# Mutating a minibinder against a phosphoribosyltransferase domain-containing protein

The target is a phosphoribosyltransferase domain-containing protein from Chloroflexota, possibly just one domain of it.

Target sequence: MGRQSLLETLLQLIFPDRCAACRTLGTLFCATCQARLEAYQPDGRTLPSSLSQVHVAYVFQSPLREVIHQLKYRKTRRIAQPLGQLLAENIAPRAREFDAVAAIPLHPRRLSERGFNQAEALAAVVAHIHKLPLITGPLTRTRDTAQQAAQANAHMRAANMRDAFAWRGASPPARILLVDDVYTTGATMGACADALRAAGTADVQGLALARTRPKP

Starting binder sequence: MDEDEEELLELFEFIFERFIYSVLDDLDERRDEDDDDDERLRKFEEIYFEKLDILKEALKFVPEFTEETIERFERFAKRKYEEDKYELKHHH

This is the structural model for those sequences.
Amino acid sequence: MGRQSLLETLLQLIFPDRCAACRTLGTLFCATCQARLEAYQPDGRTLPSSLSQVHVAYVFQSPLREVIHQLKYRKTRRIAQPLGQLLAENIAPRAREFDAVAAIPLHPRRLSERGFNQAEALAAVVAHIHKLPLITGPLTRTRDTAQQAAQANAHMRAANMRDAFAWRGASPPARILLVDDVYTTGATMGACADALRAAGTADVQGLALARTRPKP
Amino acid sequence: MDEDEEELLELFEFIFERFIYSVLDDLDERRDEDDDDDERLRKFEEIYFEKLDILKEALKFVPEFTEETIERFERFAKRKYEEDKYELKHHH
Repeated sequence: MGRQSLLETLLQLIFPDRCAACRTLGTLFCATCQARLEAYQPDGRTLPSSLSQVHVAYVFQSPLREVIHQLKYRKTRRIAQPLGQLLAENIAPRAREFDAVAAIPLHPRRLSERGFNQAEALAAVVAHIHKLPLITGPLTRTRDTAQQAAQANAHMRAANMRDAFAWRGASPPARILLVDDVYTTGATMGACADALRAAGTADVQGLALARTRPKP
Repeated sequence: MDEDEEELLELFEFIFERFIYSVLDDLDERRDEDDDDDERLRKFEEIYFEKLDILKEALKFVPEFTEETIERFERFAKRKYEEDKYELKHHH
């Protein structure tokens, strides 16, 4: 038993893990709760033009909804490990389609409030499992300024999101997997993909844990 | 930062992640419906430092942890406390 294994054993004895959904001892997200997740079925909705595909693992509902909400806090970031494993499994058949993994950058105000980017925590797990580079820096989210907001009317506020992302530095990898926790309309991921395509990326695909069903 | 210091910080983060998860779990278990923000913060502080004391004693059984390293970890955890306290006050 190695040094790391002894420390891990000790930590599990004094600080045992509990399932984020049902609180079962010994795990962060137990197999029983994972079995309750509903696989997301493709629903025919149009993708943003810069995304060639978007992969959504599950329907955004309990118990996953509550577990994802815990992911938003830095002190509970360990939840990203089992959630990222689910993402890694979802994308596994296509892992060879990518040269790198990137997280959707968080708005600077939100990053200051939370202290970390939950999408980056998930992306790190996916990248680690599939032995892909994780992009950590060149892809940035432009800070909204009071001057930009003051210059835009109400109808222009949605359009201002189109310039929210930028790639800085050398040419990006040719094939990038963008990771986020929840995929809704695709506007944010699409804008991020637009920036990557404009910088020279040949293919951008999305990966998310959850999406709500279409409204009736 | 040299490689030894970087490795130590990674080890501290590894330990802290398990520690803080346990603190938050215990805080949830001790939650009272009538708790206001001040009472939640008081319980958080109590649980945090109780578990930190337990951790410090447990680390003495790990051969690689000298008394100096345990003290360095304690300082690390106390810095993290102020960050987590702030986050708790602003996220209900």

Every structure and binding outcome here is computed, with no experimental measurement behind it.

1. What does R18Y, in helix 1, do to the starting binder?

Prediction: It ranks better and becomes the incumbent, the design on which further mutations are made. Binder Arg18 lies against target Leu11 and Arg78, placing two positive charges close together. Tyrosine keeps both contacts, adds packing with target Glu8 and Gln12, and hydrogen-bonds to Glu8. Relieved repulsion and the new contacts probably both help.

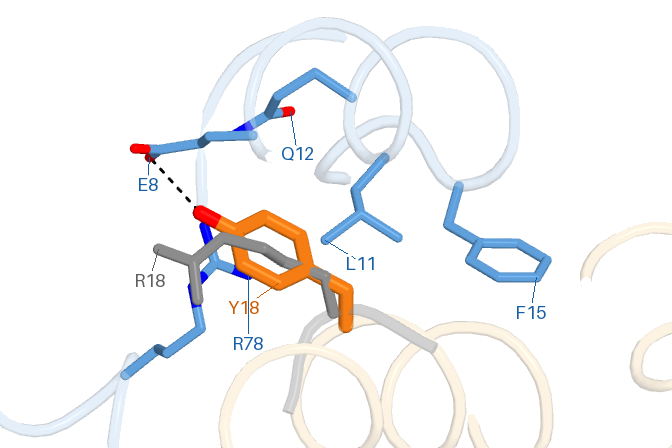
R18Y beside target Glu8, Leu11, Gln12 and Arg78, with the old side chain gray, the new one orange and target residues blue. In every panel, a dashed line is a polar contact in that particular model; the text counts only contacts that most of the models share.

2. How does F19P, at the next position, fare?

Prediction: Predicted affinity falls sharply, so Phe19 stays. Proline still meets target Phe15, as phenylalanine does, but binder Phe14 loses target Leu7 and Leu11, and binder Tyr18 stops packing against target Glu8. Lacking a backbone NH, proline likely distorts helix 1.

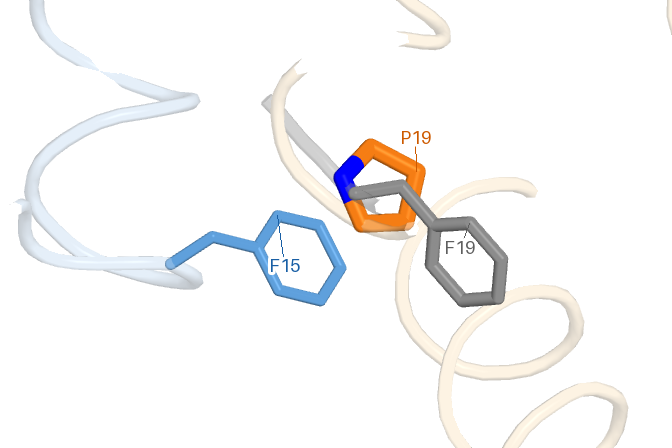
F19P next to target Phe15.

3. What follows from L24F/D25M, further along helix 1?

Prediction: This candidate outperforms the incumbent in silico and replaces it. Position 24 keeps its contact with target Arg74. Met25 trades aspartate's salt bridges to target Arg18 and Arg23 for packing against both. Binder Asp26 and Glu29 now pair with target Arg18, Glu29 leaving Arg23. Methionine may suit the arginines' aliphatic stems while nearby acids meet the charge, though neither mutation is tested alone.

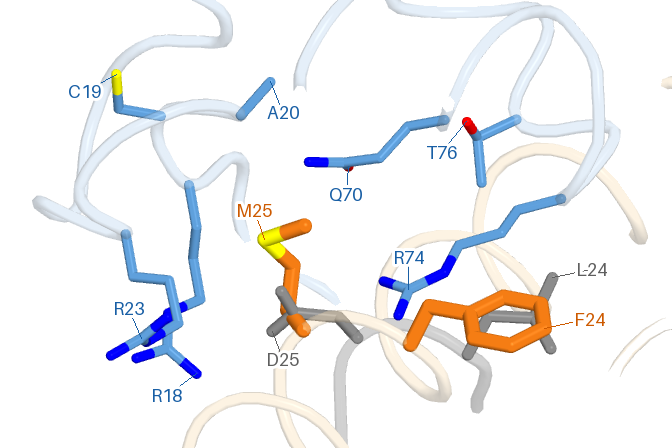
L24F/D25M among target Arg18, Ala20, Arg23 and Arg74.

4. Where does Y21T/E87D rank?

Prediction: It ranks worse and is dropped. Binder Tyr21 hydrogen-bonds to the target backbone at Arg18 and Ala20 and nestles against Leu28, Thr76 and Ile79. Threonine reaches only Thr76. In helix 3, Asp87 gains a salt bridge to target Lys75, apparently too little to offset the missing ring.

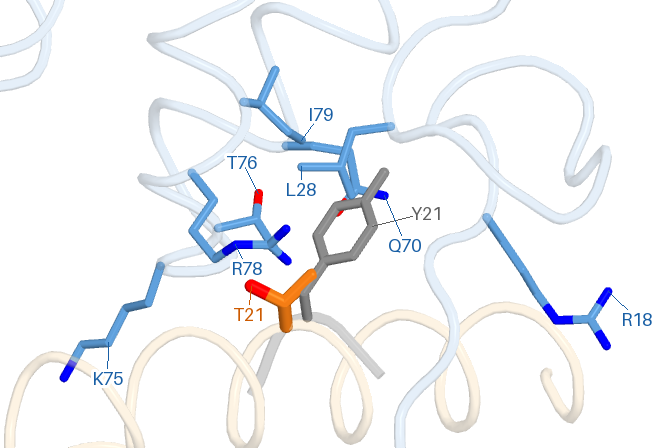
Y21T with target Arg18, Leu28, Thr76 and Ile79.

5. What is the effect of D26R/E29D in helix 1?

Prediction: The ranking hardly moves, and the incumbent stays. Position 26 loses its salt bridge to target Arg18, while the shorter acid at 29 keeps its own. Binder Asp28 gains one with target Arg23, suggesting that these clustered acids can cover for each other.

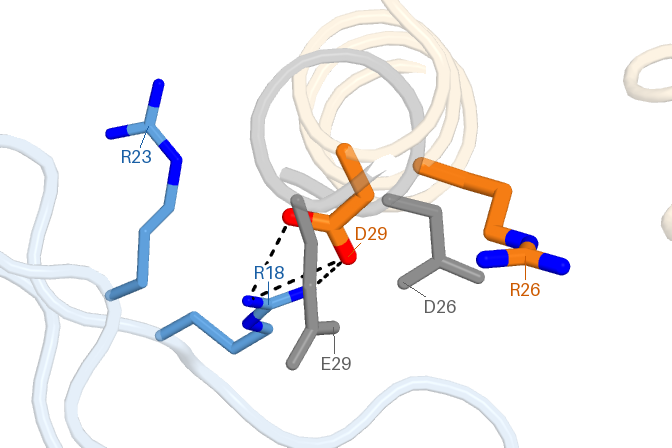
D26R/E29D near target Arg18 and Arg23.

6. How does E10A/F19H compare with the incumbent?

Prediction: It is a large predicted loss and is discarded. The binder cannot be placed reliably, so its new contacts are unknown. In the incumbent, Glu10 has no lasting target contact, whereas Phe19 rests on target Phe15. A polar histidine at that hydrophobic spot is the likelier cause, but the pair leaves this unproven.

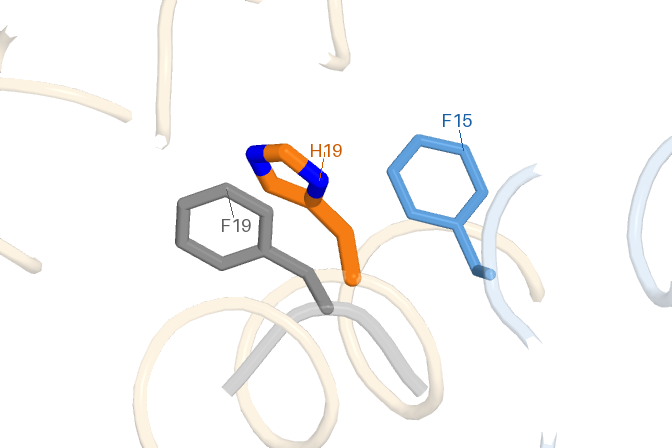
F19H beside target Phe15.

7. What happens with Y21V/I54Y?

Prediction: The candidate is expected to be a much weaker binder, and neither mutation is kept. Like threonine, Val21 retains only target Thr76 among tyrosine's partners and loses the backbone hydrogen bonds. Position 54, in helix 2, touches target Ile14 as either residue. Losing Tyr21 again looks costly, although the bulkier Tyr54 may contribute.

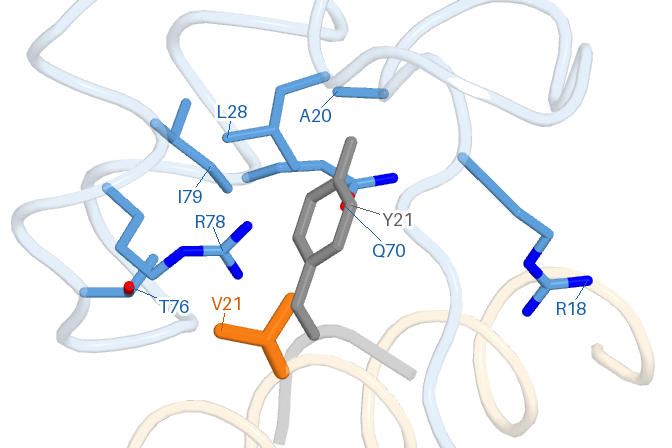
Y21V with target Arg18, Ala20, Leu28, Thr76 and Ile79.

8. Does F14H/E64A shift the ranking?

Prediction: It ranks about level, leaving the incumbent in place. Binder Phe14 covers target Leu7, Glu8 and Leu11. Histidine gives up the leucines but hydrogen-bonds to Glu8, perhaps an even trade. Loop position 64 makes no persistent target contact before or after.

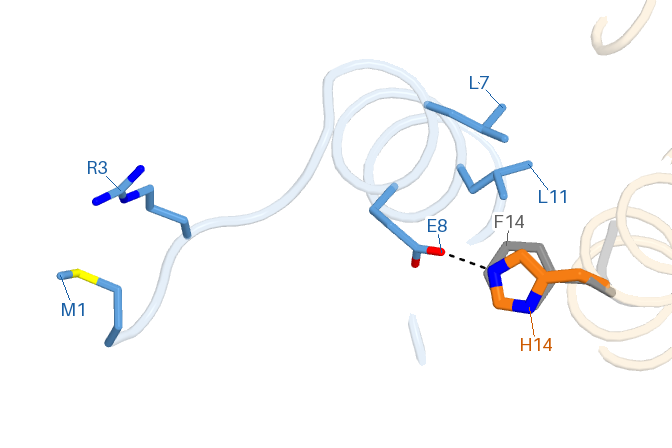
F14H near target Leu7, Glu8 and Leu11.

9. What comes of L55A in helix 2?

Prediction: Predicted affinity is essentially unchanged, and Leu55 is retained. Alanine still contacts target Phe15, which suggests that leucine's extra bulk adds little here.

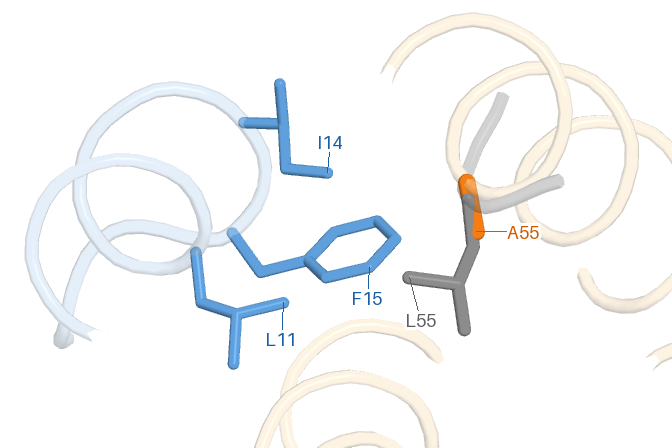
L55A beside target Leu11, Ile14 and Phe15.

10. How does helix 1 respond to S22W?

Prediction: The candidate underperforms in silico, so Ser22 remains. Both side chains touch target Phe15, but with tryptophan, binder Lys51 and Ile54 lose target Phe15 and Ile14 respectively, and binder Asp26 loses its salt bridge to target Arg18. The large indole may crowd helix 2 away from the target.

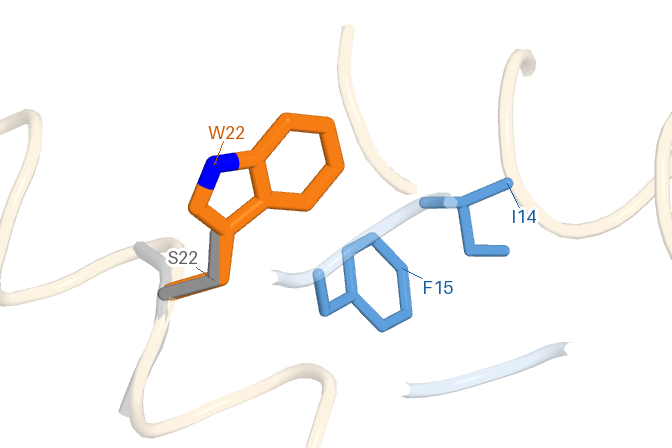
S22W next to target Ile14 and Phe15.

11. What does F14Q/I15M do?

Prediction: It brings no clear predicted gain or loss and is not adopted. Gln14 holds none of phenylalanine's contacts, and position 15 keeps target Leu7 but loses Leu11. Binder Phe65 picks up target Leu7, which may partly compensate.

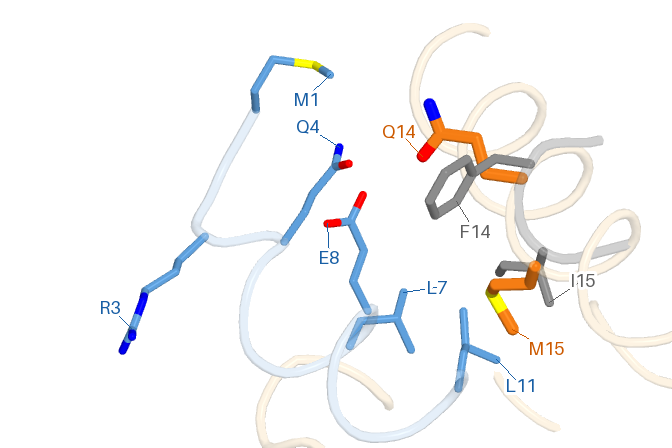
F14Q/I15M near target Leu7, Glu8 and Leu11.

12. Where does F61V, in helix 2, place?

Prediction: It roughly ties with the incumbent, which stays. Binder Phe61 only grazes target Leu6 and Leu10, and valine still brushes Leu10, so there is probably little to lose.

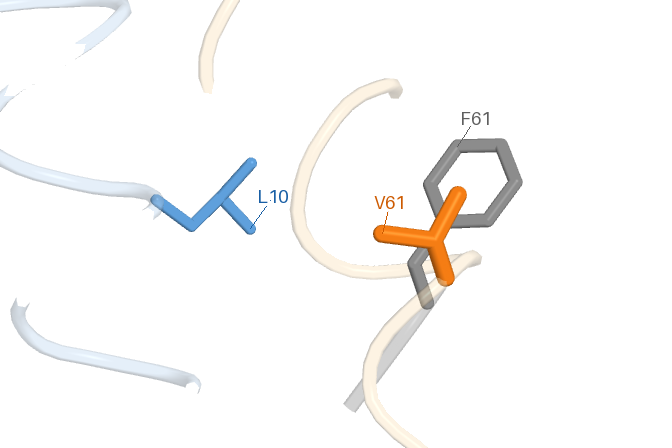
F61V beside target Leu10.

13. What results from E10G/E17I?

Prediction: Predicted affinity falls steeply, and the pair is rejected. No dependable complex emerges. In the incumbent, Glu17 lies along target Arg77 and Arg78 and forms a salt bridge with Arg77, which isoleucine cannot do. Glycine at 10 could also destabilize helix 1, so either mutation may be responsible.

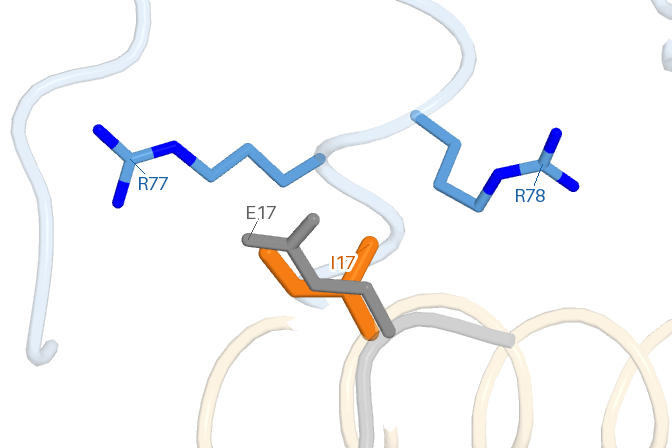
E17I overlaid on the incumbent's pose, with target Arg77 and Arg78.

14. How does F14Y/K51V perform?

Prediction: It ranks far worse and is set aside, with its binding geometry unresolved. In the incumbent, Phe14 meets target Leu7, Glu8 and Leu11, and Lys51 leans on target Phe15. Since position 14 has accepted histidine and glutamine, suspicion falls on Val51, which is shorter and less helix-friendly than lysine. A problem specific to tyrosine remains possible.

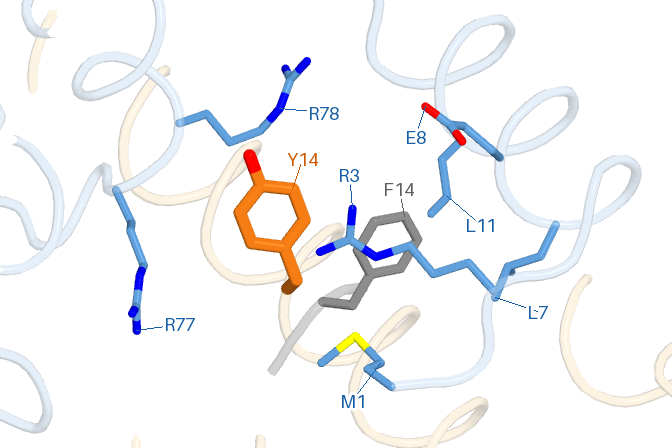
F14Y overlaid on the incumbent's pose, near target Leu7, Glu8, Leu11 and Arg78.

15. What about V62P, in a binder loop?

Prediction: It underperforms by a wide margin in silico, and Val62 stays. Valine only skims target Leu7 and Leu10, and the mutant has no trustworthy placement, so contacts do not explain the result. Proline may force an unsuitable loop shape.

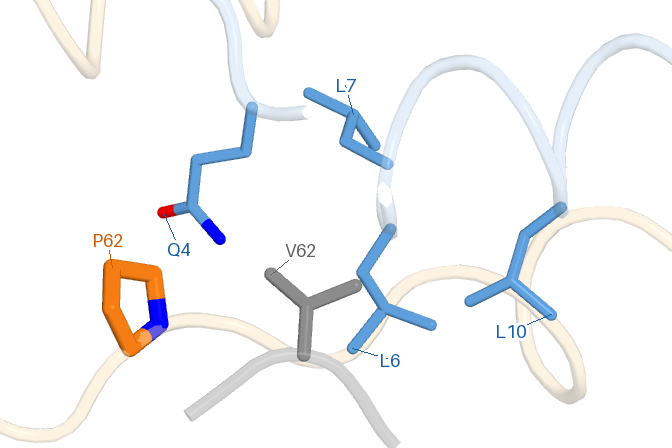
V62P overlaid on the incumbent's pose, with target Leu6, Leu7 and Leu10.

16. Does F61H/E64D alter predicted affinity?

Prediction: It stays about the same, and the incumbent stands. His61 gives up phenylalanine's faint contacts with target Leu6 and Leu10, Asp64 just reaches target Arg3, and binder Pro63 settles against target Leu6. Both mutated positions appear peripheral.

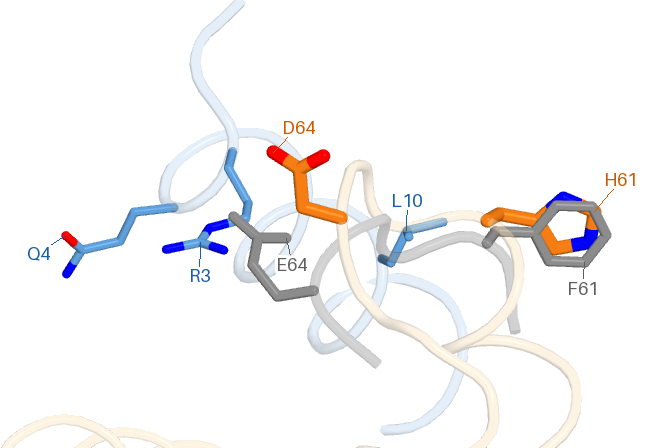
F61H/E64D near target Arg3, Gln4 and Leu10.

17. How does I15T/D84H fare?

Prediction: It yields a predicted gain and becomes the incumbent. Thr15 keeps isoleucine's contact with target Leu11 but releases Leu7, which binder Phe65 takes up. In helix 3, His84 packs against target Lys75, which aspartate scarcely reaches. Binder Tyr18 and Ile54 lose target Phe15 and Ile14 respectively. The new packing may outweigh these losses, but neither mutation can be credited alone.

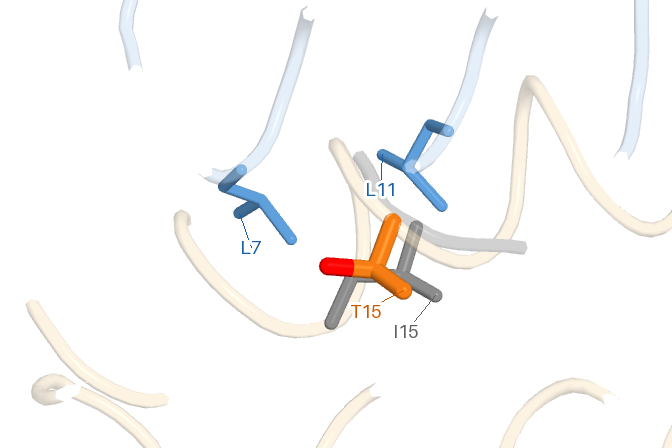
I15T beside target Leu7 and Leu11.

The best design overall carries I15T/R18Y/L24F/D25M/D84H. It has a confidently modelled interface and is expected to be a much stronger binder than the starting design.

Final binder sequence: MDEDEEELLELFEFTFEYFIYSVFMDLDERRDEDDDDDERLRKFEEIYFEKLDILKEALKFVPEFTEETIERFERFAKRKYEEHKYELKHHH

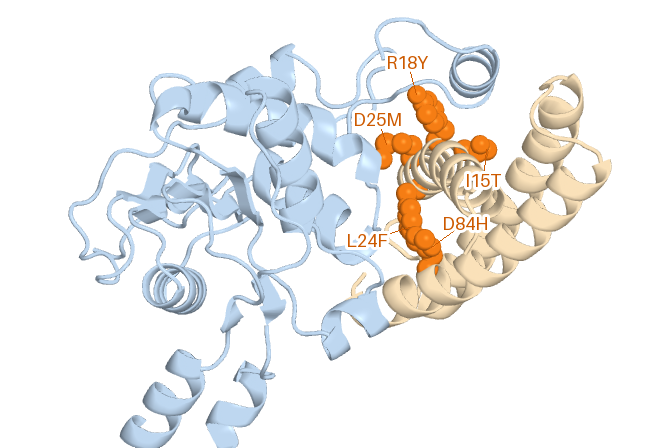
The final complex, with the target pale blue, the binder pale orange and the I15T/R18Y/L24F/D25M/D84H side chains as orange spheres.

The predictions favor an interface carried by binder helix 1. Position 18 prefers tyrosine to a positive charge beside target Arg78, the only gain traced to a single mutation. Position 21 appears to need tyrosine's reach and hydroxyl to engage the target backbone. Around target Phe15, the favored binder residues are an aromatic Phe19, a small side chain at 22 and probably the long Lys51. The target's basic residues seem best met by a mix of packing groups (binder Phe24, Met25 and His84) and acids (binder Glu17 and the cluster at 26, 28 and 29).

Binder positions 15, 55, 61 and 64 tolerate the changes tried, as does 14 with histidine or glutamine. The predictions disfavor proline at 19 or 62 and tryptophan at 22. Paired mutations also argue, less conclusively, against short branched residues at 21 or 51, histidine at 19, and removing the glutamates at 10 and 17.